# An antibody Fv against a tail assembly chaperone

We began with an antibody Fv that sat across a mostly helical face of its target, a tail assembly chaperone, with both chains making contact. Every structure and outcome here was computed rather than measured, so the effects on binding may not hold in reality.

Target sequence: MSAIDKIKDHYNALDNATPKVVEEWGLTIYKQPINLEKKGRLFKKMEIDAIEGLAYVLIELALDEQGKNLFTLEHKMHLMKKADPDLVSEVATWLMQTPSKKDIKKK

Starting Fv: VH: QVQLVESGGGVVQPGRSLRLSCAASGFTFGFAADHWVRQTTGKGLEWVAIIFFGGSYKYYADSVKGRLTISRDNSKNTLYLQMNSLRVEDTALYYCARKEILLHEPPRLREIWGQGTMVTVSS VL: DIQMTQSPSTLSASVGDRVTITCRASQSIDNTLAWYQQKPGKAPNLLIYKASSLQSGVPSRFSGSGSGTEFTLTISSLQPDDFATYYCQQFDDGYTFGQGTRVEIK

Structure prediction before any mutation:
């Protein structure tokens, strides 16, 4: 099994109820429930500008423990220019993942 | 390095069904969306459908809604186009294409196209 | 669907000529327009993204301009390798292509 296969399996197995701990930022990030219209808009933003689109993924989908948005538009430039781009990409990938295997069965 | 190969084209009568496949070899790091695009001599390129993120998220051109269905089998890394109630105007060379957002070496867009599979719908 | 009107349909030109192809959208699409080149028997190849951003490996004689509803692809000095069909595509709402422009040798 290639490392790429393990990465795909890891992302597919992530549960919406399980938060993501980002030690580098000192944050625990909760995932907003899946919304097809929002995912489409976010992909469109990434088509236009990949770096900016990734920042919008965090701004729109990342929640704190209380279900409040963790990032705002005031954070956009920091996410684009100062934050570790590999970490931003990792978190955005996690936030955009398809729901659990249970949700896949529902079609 | 991703390569795309279409198959399943052929000659069929109007009203029949056909299933196209697009096998991908290789991996995408990051976000991808897969497209079907068809081409005729008279009309050129026509976008058909898109599917995102392992298959739960799909859009169709108005001309094909209700008759053509895009889907993806992630375990086989294969994109499908189910074509029902085929019409003569569906005659075309069908391409699959992948639009990737590469996440390393500043994030950027890349497109990868197959070579196409021919569908002919005639009496 | 957003309509894309491309002109001319066919263009005859000589090597060294400046070639201009236009594309008009039925509504404003800001800069969400791409240009593709397609040679006979080959899949389309992306040349220009977001109206004016040249893709890696595309010769600098290609350029794109415009925003809103009107867009132009320019080949500053046509080369033998540039005889092909060119398509614009909007990606603001859906992914509609123009009808294409075939550039032929005079």
């Amino acid at each position: 099994m290639s490392a790429i296969d393990k990465i795909k399996d890891h992302y597919n197995a992530l549960d919406n109820a399980t938060p993501k701990v980002v030690e580098e930022w000192g944050l625990t990030i909760y995932k907003q429930p899946i919304n097809l219209e929002k995912k489409g808009r976010l992909f469109k933003k990434m088509e236009i500008d990949a770096i900016e689109g990734l920042a919008y993924v965090l701004i729109e989908l990342a929640l704190d423990e209380q279900g409040k948005n963790l990032f705002t538009l005031e954070h956009k430039m920091h996410l684009m220019k100062k934050a570790d781009p590999d970490l931003v990409s990792e978190v955005a990938t996690w936030l955009m993942q398809t729901p659990s295997k249970k949700d896949i069965k529902k079609k | 390095q991703v390569q795309l190969v279409e198959s399943g084209g052929g000659v069929v009568q109007p009203g029949r069904s056909l299933r196209l496949s697009c096998a991908a070899s290789g991996f995408t790091f990051g976000f991808a969306a897969d497209h079907w695009v068809r081409q005729t001599t008279g009309k050129g390129l026509e976008w058909v459908a898109i599917i995102f993120f392992g298959g739960s998220y799909k859009y169709y051109a108005d001309s094909v809604k209700g008759r053509l269905t895009i889907s993806r089998d992630n375990s086989k890394n294969t994109l499908y186009l189910q074509m029902n109630s085929l019409r003569v105007e569906d005659t075309a060379l069908y391409y699959c294409a992948r639009k990737e957002i590469l996440l390393h070496e500043p994030p950027r867009l890349r497109e990868i196209w197959g070579q196409g599979t021919m569908v002919t719908v005639s009496s | 669907d957003i309509q894309m009107t491309q002109s001319p349909s066919t263009l005859s030109a000589s090597v060294g000529d400046r070639v201009t192809i236009t594309c008009r959208a039925s509504q404003s699409i800001d800069n969400t327009l791409a240009w593709y080149q397609q040679k006979p028997g080959k899949a389309p190849n992306l040349l220009i993204y977001k109206a004016s951003s040249l893709q890696s490996g595309v010769p600098s004689r290609f350029s794109g301009s415009g925003s809103g509803t009107e867009f132009t692809l320019t080949i500053s000095s046509l080369q033998p390798d540039d005889f092909a069909t060119y398509y614009c595509q909007q990606f603001d709402d859906g992914y509609t292509f123009g009808q294409g422009t075939r550039v032929e040798i005079k």

The prefixes H: and L: mark the antibody's heavy and light chains, and residues without a prefix belong to the target. Numbering runs sequentially along each chain.

On the heavy side, H:F31, H:A33, H:F52 and H:I101 gathered around the target's F43, while H:L103 and H:P107 reached L54. The target's E47 formed a salt bridge with H:K99 and hydrogen bonds with L:Y95 and L:Y49. Next door, I48 lay against L:T32 and L:K50. Each candidate was made from the best design so far, the baseline, and compared with it.

1. The first candidate carried H:F27Q/H:A33V. H:F27 had no lasting contact with the target, and H:A33 touched F43. Predicted binding was about the same. Valine still met F43 and glutamine found no partner, so neither mutation was kept.

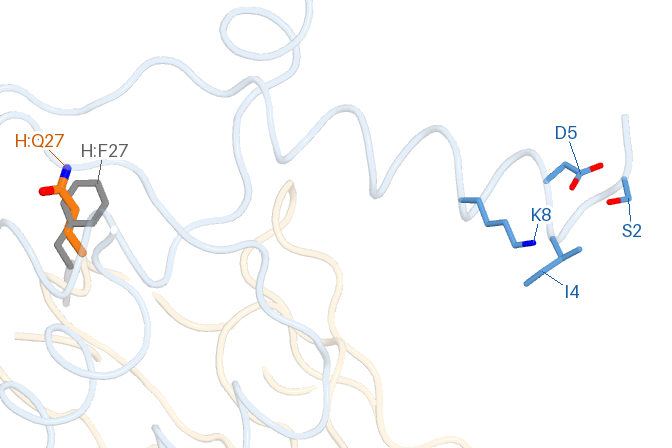
H:F27Q near the target's I4, D5 and K8, with the old side chain gray, the new one orange and target residues blue. Dashes in these pictures mark polar contacts in a single prediction; the discussion ignores those that don't recur across predictions.

2. In the third heavy-chain loop, H:L103I/H:P107E replaced a leucine touching L54 and a proline touching A50, I51 and L54. The calculation showed no real preference, and the baseline stayed. Isoleucine reached L54 and S89, while glutamate made no steady contact. The pose shifted, and new contacts elsewhere with K39 and A50 may have offset the proline's loss.

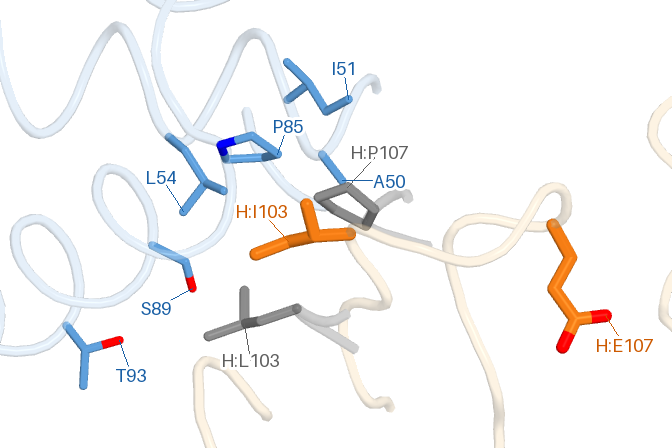
H:L103I/H:P107E beside the target's A50, I51, L54 and S89.

3. Next came H:Y57F/H:L109W. The tyrosine rested on G40, and the leucine had no regular partner. Predicted affinity hardly moved, and the pair was set aside. Phenylalanine still covered G40, and tryptophan lay against M46 and E47, hydrogen-bonding to the M46 backbone. In the shifted pose, however, H:I101 left F43, so gains and losses may have cancelled.

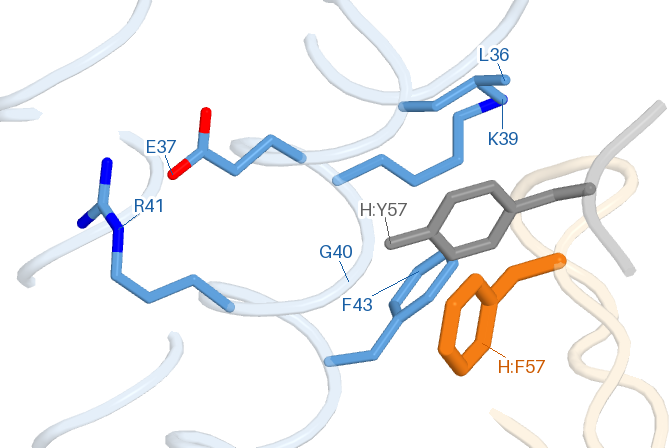
H:Y57F with the target's K39, G40 and F43.

4. H:F29W enlarged a residue with no stable hold on the target. Predicted binding stayed level, leaving the baseline in place. Tryptophan found no hold either, which probably explains the indifference.

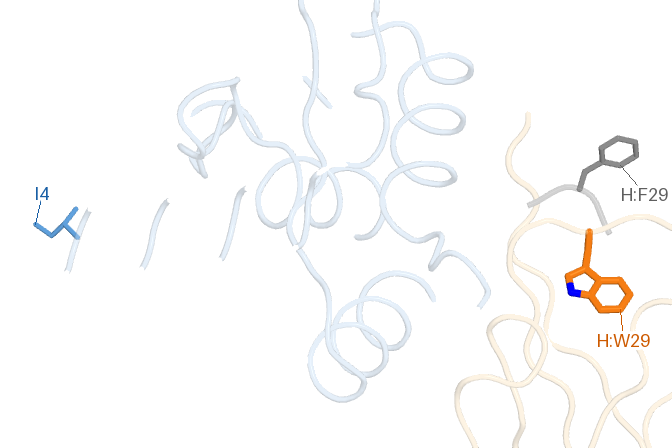
H:F29W near the target's I4.

5. H:F27W/H:L103D changed the noncontacting H:F27 and the leucine that leaned on L54. Predicted binding was weaker, and the candidate could not be placed reliably. A carboxylate beside the nonpolar L54 is a plausible cause, although the tryptophan may have contributed.

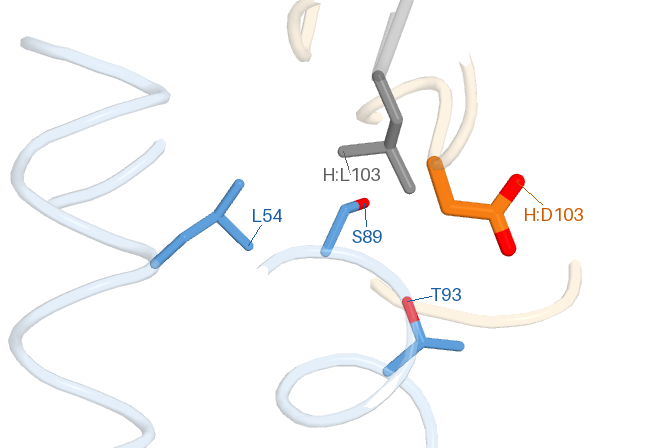
H:L103D with the target's L54, S89 and T93.

6. H:F29P/L:Y95L involved both chains. H:F29 lacked a steady contact, whereas L:Y95 both pressed against E47 and hydrogen-bonded to it. Predicted affinity was far lower, with no dependable pose. Leucine has no hydroxyl to offer E47, and proline may have distorted the first heavy-chain loop; either could account for the drop.

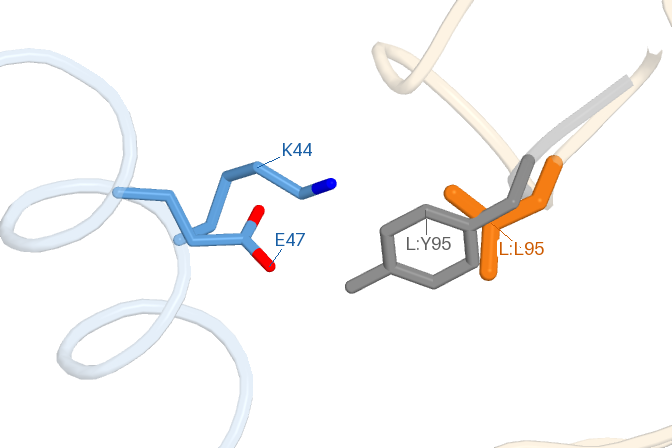
L:Y95L, overlaid on the baseline pose, with the target's K44 and E47.

7. H:Y57R/L:T32P replaced the tyrosine on G40 and the threonine on I48. The calculation strongly disfavored this candidate and left its placement uncertain. Proline restricts the backbone and may have disturbed the loop beside I48, but its effect was not separated from the arginine's.

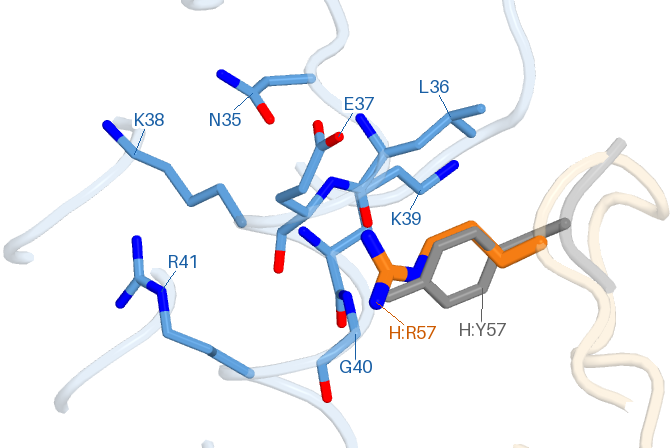
H:Y57R, overlaid on the baseline pose, near the target's K39, G40 and R41.

8. H:Y57N/L:F91A again changed the residue on G40, along with one whose backbone hydrogen-bonded to K44. Predicted binding weakened, and no trustworthy pose emerged. Two smaller side chains might have loosened the packing, but the contacts gave no clear explanation, since alanine can make the same backbone bond.

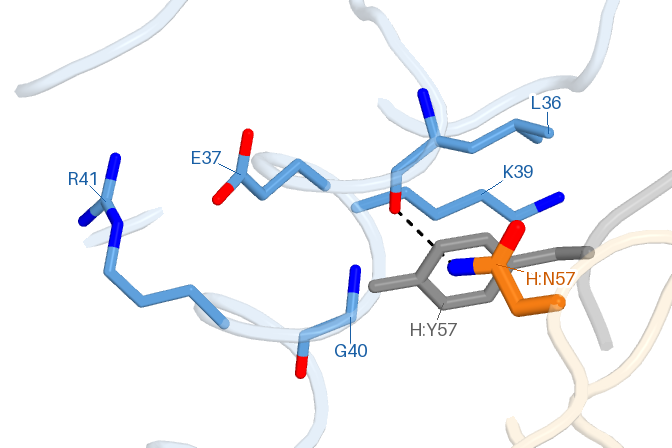
H:Y57N with the target's L36, K39 and G40.

9. With H:F31L/L:D92R, we changed a ring that contacted F43, M46 and M96 and an aspartate that only grazed K44. Predicted affinity was essentially unchanged, and the baseline held. Despite a shift in pose, leucine kept all three partners, suggesting that another sizable hydrophobic group could serve here. Arginine likewise just brushed K44.

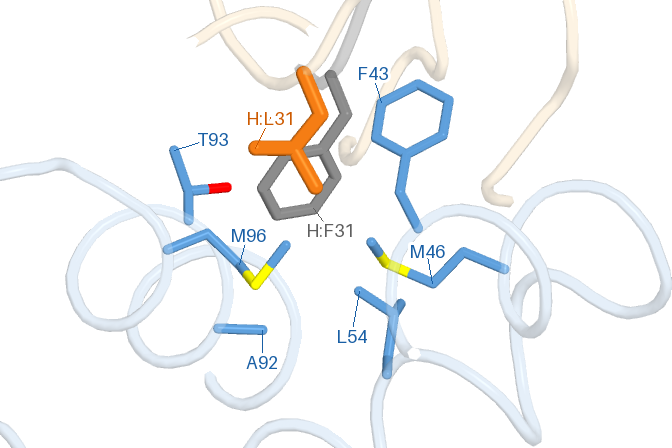
H:F31L among the target's F43, M46 and M96.

10. H:F27K/H:A33T revisited the noncontacting phenylalanine and the alanine on F43. The calculation rated it about even, so it was not adopted. The pose moved, and neither new residue engaged the target steadily, suggesting that the alanine's contact mattered little.

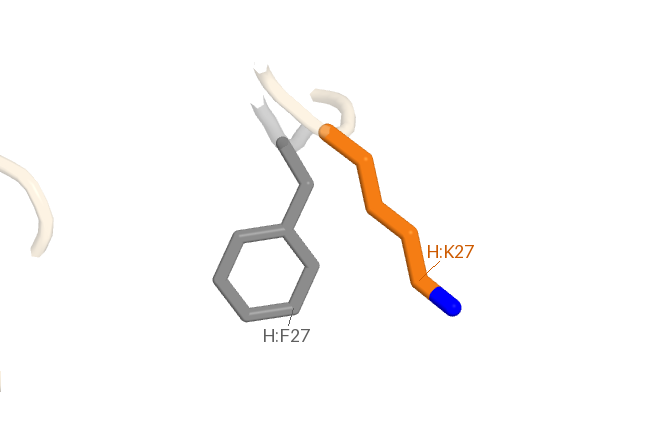
H:F27K, with the old binder overlaid on the new pose and no target residue close enough to draw.

11. H:G54D added a side chain in the second heavy-chain loop, where glycine had made no lasting contact. Predicted binding was stronger, and this became the baseline. Aspartate formed a salt bridge with K39, and as the pose adjusted, H:F52 and H:S56 also engaged that lysine. Pairing opposite charges probably helped anchor the loop.

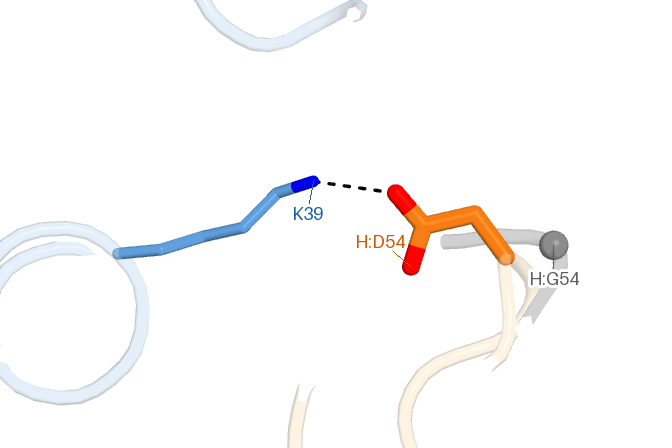
H:G54D beside the target's K39.

12. On that background, H:S56L replaced a serine that hydrogen-bonded to K39. There was little difference in predicted affinity, and serine stayed. Leucine settled against L36 instead, apparently trading a polar contact for a hydrophobic one of similar worth.

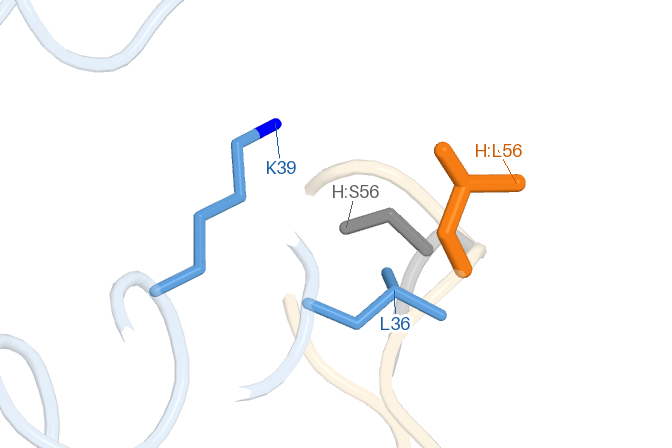
H:S56L with the target's L36 and K39.

13. L:D92T removed a charge at the fringe of K44. The calculation was indifferent, and the mutation was dropped. Threonine's contact was just as faint, so this position probably contributed little.

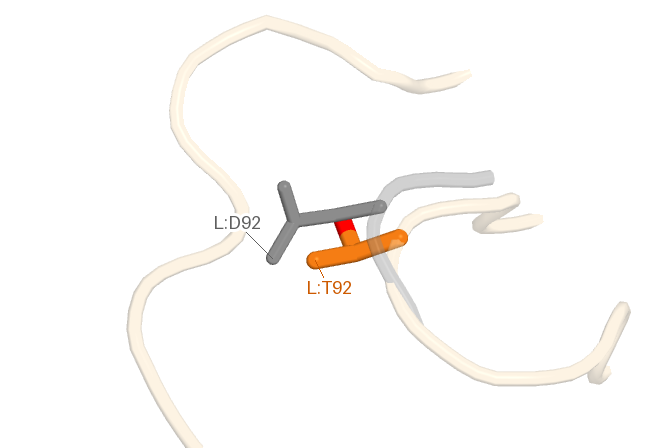
L:D92T, with no target residue near enough to draw.

14. H:F52Y/H:Y57K changed the ring lying against K39 and F43 and the tyrosine on G40. The calculation favored the pair, and both joined H:G54D in the baseline. The new tyrosine kept F43 and hydrogen-bonded to the G40 backbone, while lysine still rested on G40. Elsewhere, H:P107 reached P85 and H:S56 lost its bond to K39. The added hydroxyl may have helped, but neither mutation was tested alone.

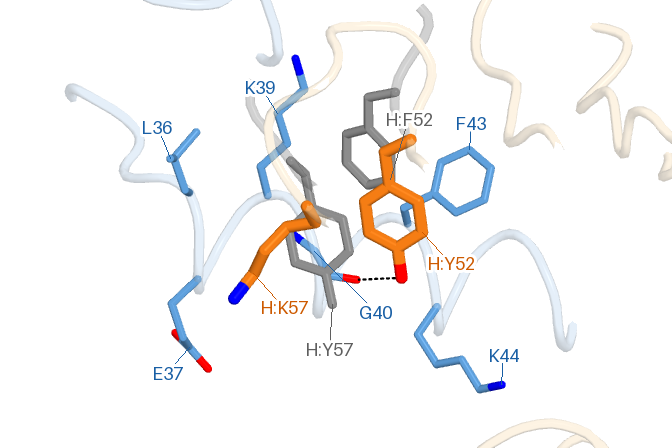
H:F52Y/H:Y57K with the target's K39, G40 and F43.

15. H:L109N/L:F91D made two hydrophobic residues polar. The leucine had only skimmed E47 and A50; the phenylalanine touched I48 and bonded to K44 through its backbone. Predicted affinity was higher, and both mutations were carried forward. Asparagine hydrogen-bonded to the backbones of M46, E47 and A50, and aspartate preserved the I48 and K44 contacts. E47 gained a hydrogen bond from H:H35 but lost its salt bridge to H:K99. An amide suits exposed backbone near a helix end, which may explain the gain, though the credit belongs to the pair.

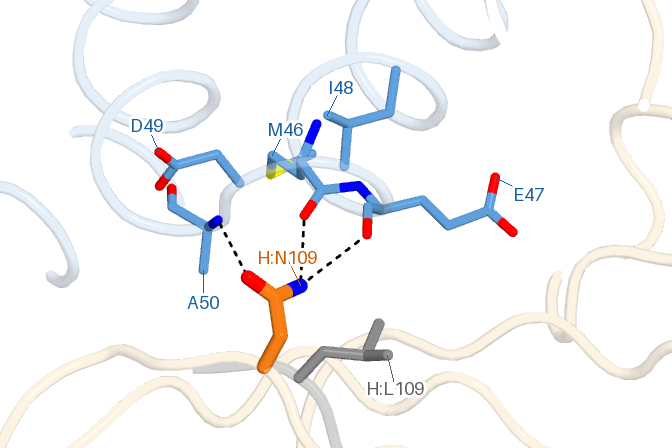
H:L109N along the target's M46 through A50.

16. H:F31G/H:R108L changed the ring on F43 and M46 and an arginine in slight contact with A50. Predicted binding was much weaker, with no reliable pose. Because leucine had been tolerated in place of H:F31, the likeliest cause was lost hydrophobic bulk, though glycine's flexibility or the second mutation could also have mattered.

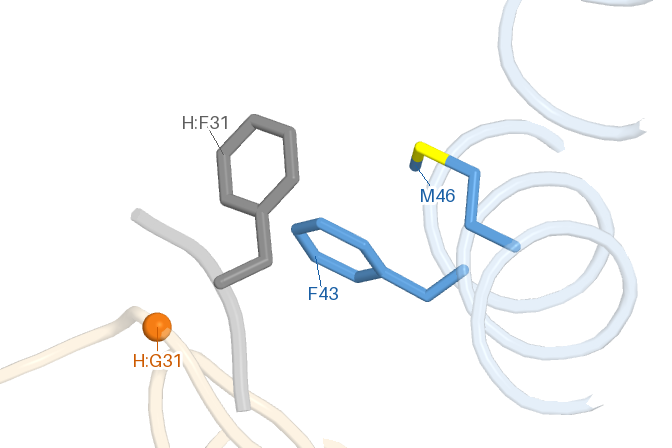
H:F31G, overlaid on the baseline pose, with the target's F43 and M46.

The best design overall was candidate 15, carrying H:F52Y/H:G54D/H:Y57K/H:L109N/L:F91D. Its predicted binding was far stronger than the starting design's, and its interface was modelled with confidence.

Final Fv: VH: QVQLVESGGGVVQPGRSLRLSCAASGFTFGFAADHWVRQTTGKGLEWVAIIYFDGSKKYYADSVKGRLTISRDNSKNTLYLQMNSLRVEDTALYYCARKEILLHEPPRNREIWGQGTMVTVSS VL: DIQMTQSPSTLSASVGDRVTITCRASQSIDNTLAWYQQKPGKAPNLLIYKASSLQSGVPSRFSGSGSGTEFTLTISSLQPDDFATYYCQQDDDGYTFGQGTRVEIK

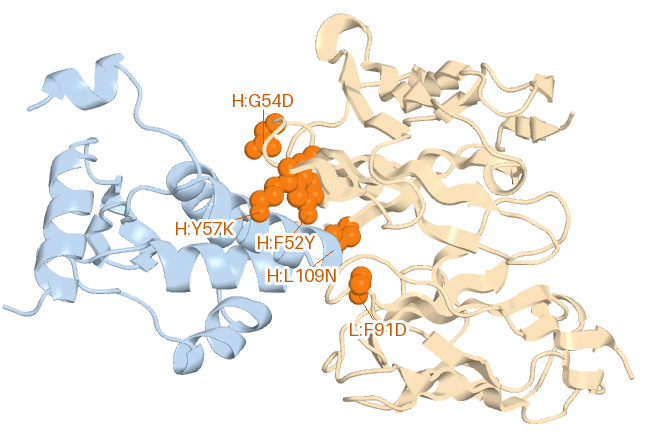
The final complex, with the target pale blue, the binder pale orange and side chains that differ from the start as orange spheres.

So what did this target want? The predictions favored a hydrophobic center with well-matched polar partners around it. F43 and M46 suited a sizable nonpolar side chain at H:31, and K39 suited aspartate at H:54, the only gain traced to a single mutation. In the final model, E47 took hydrogen bonds from L:Y95, H:H35 and H:Y52, whose partner had earlier been G40. The amide of H:N109 met the neighboring target backbone, H:I101 and H:P107 supplied nonpolar packing, and L:K50 paired with D49 and E52. Aromatic rings were not essential at H:57 or L:91, and substitutions at L:92 made little difference.

The predictions argued against glycine at H:31, aspartate at H:103, leucine at L:95, proline at H:29 or L:32, and the combination H:Y57N/L:F91A. Each of those warnings came from a double mutant, so the blame on any one residue remains an inference.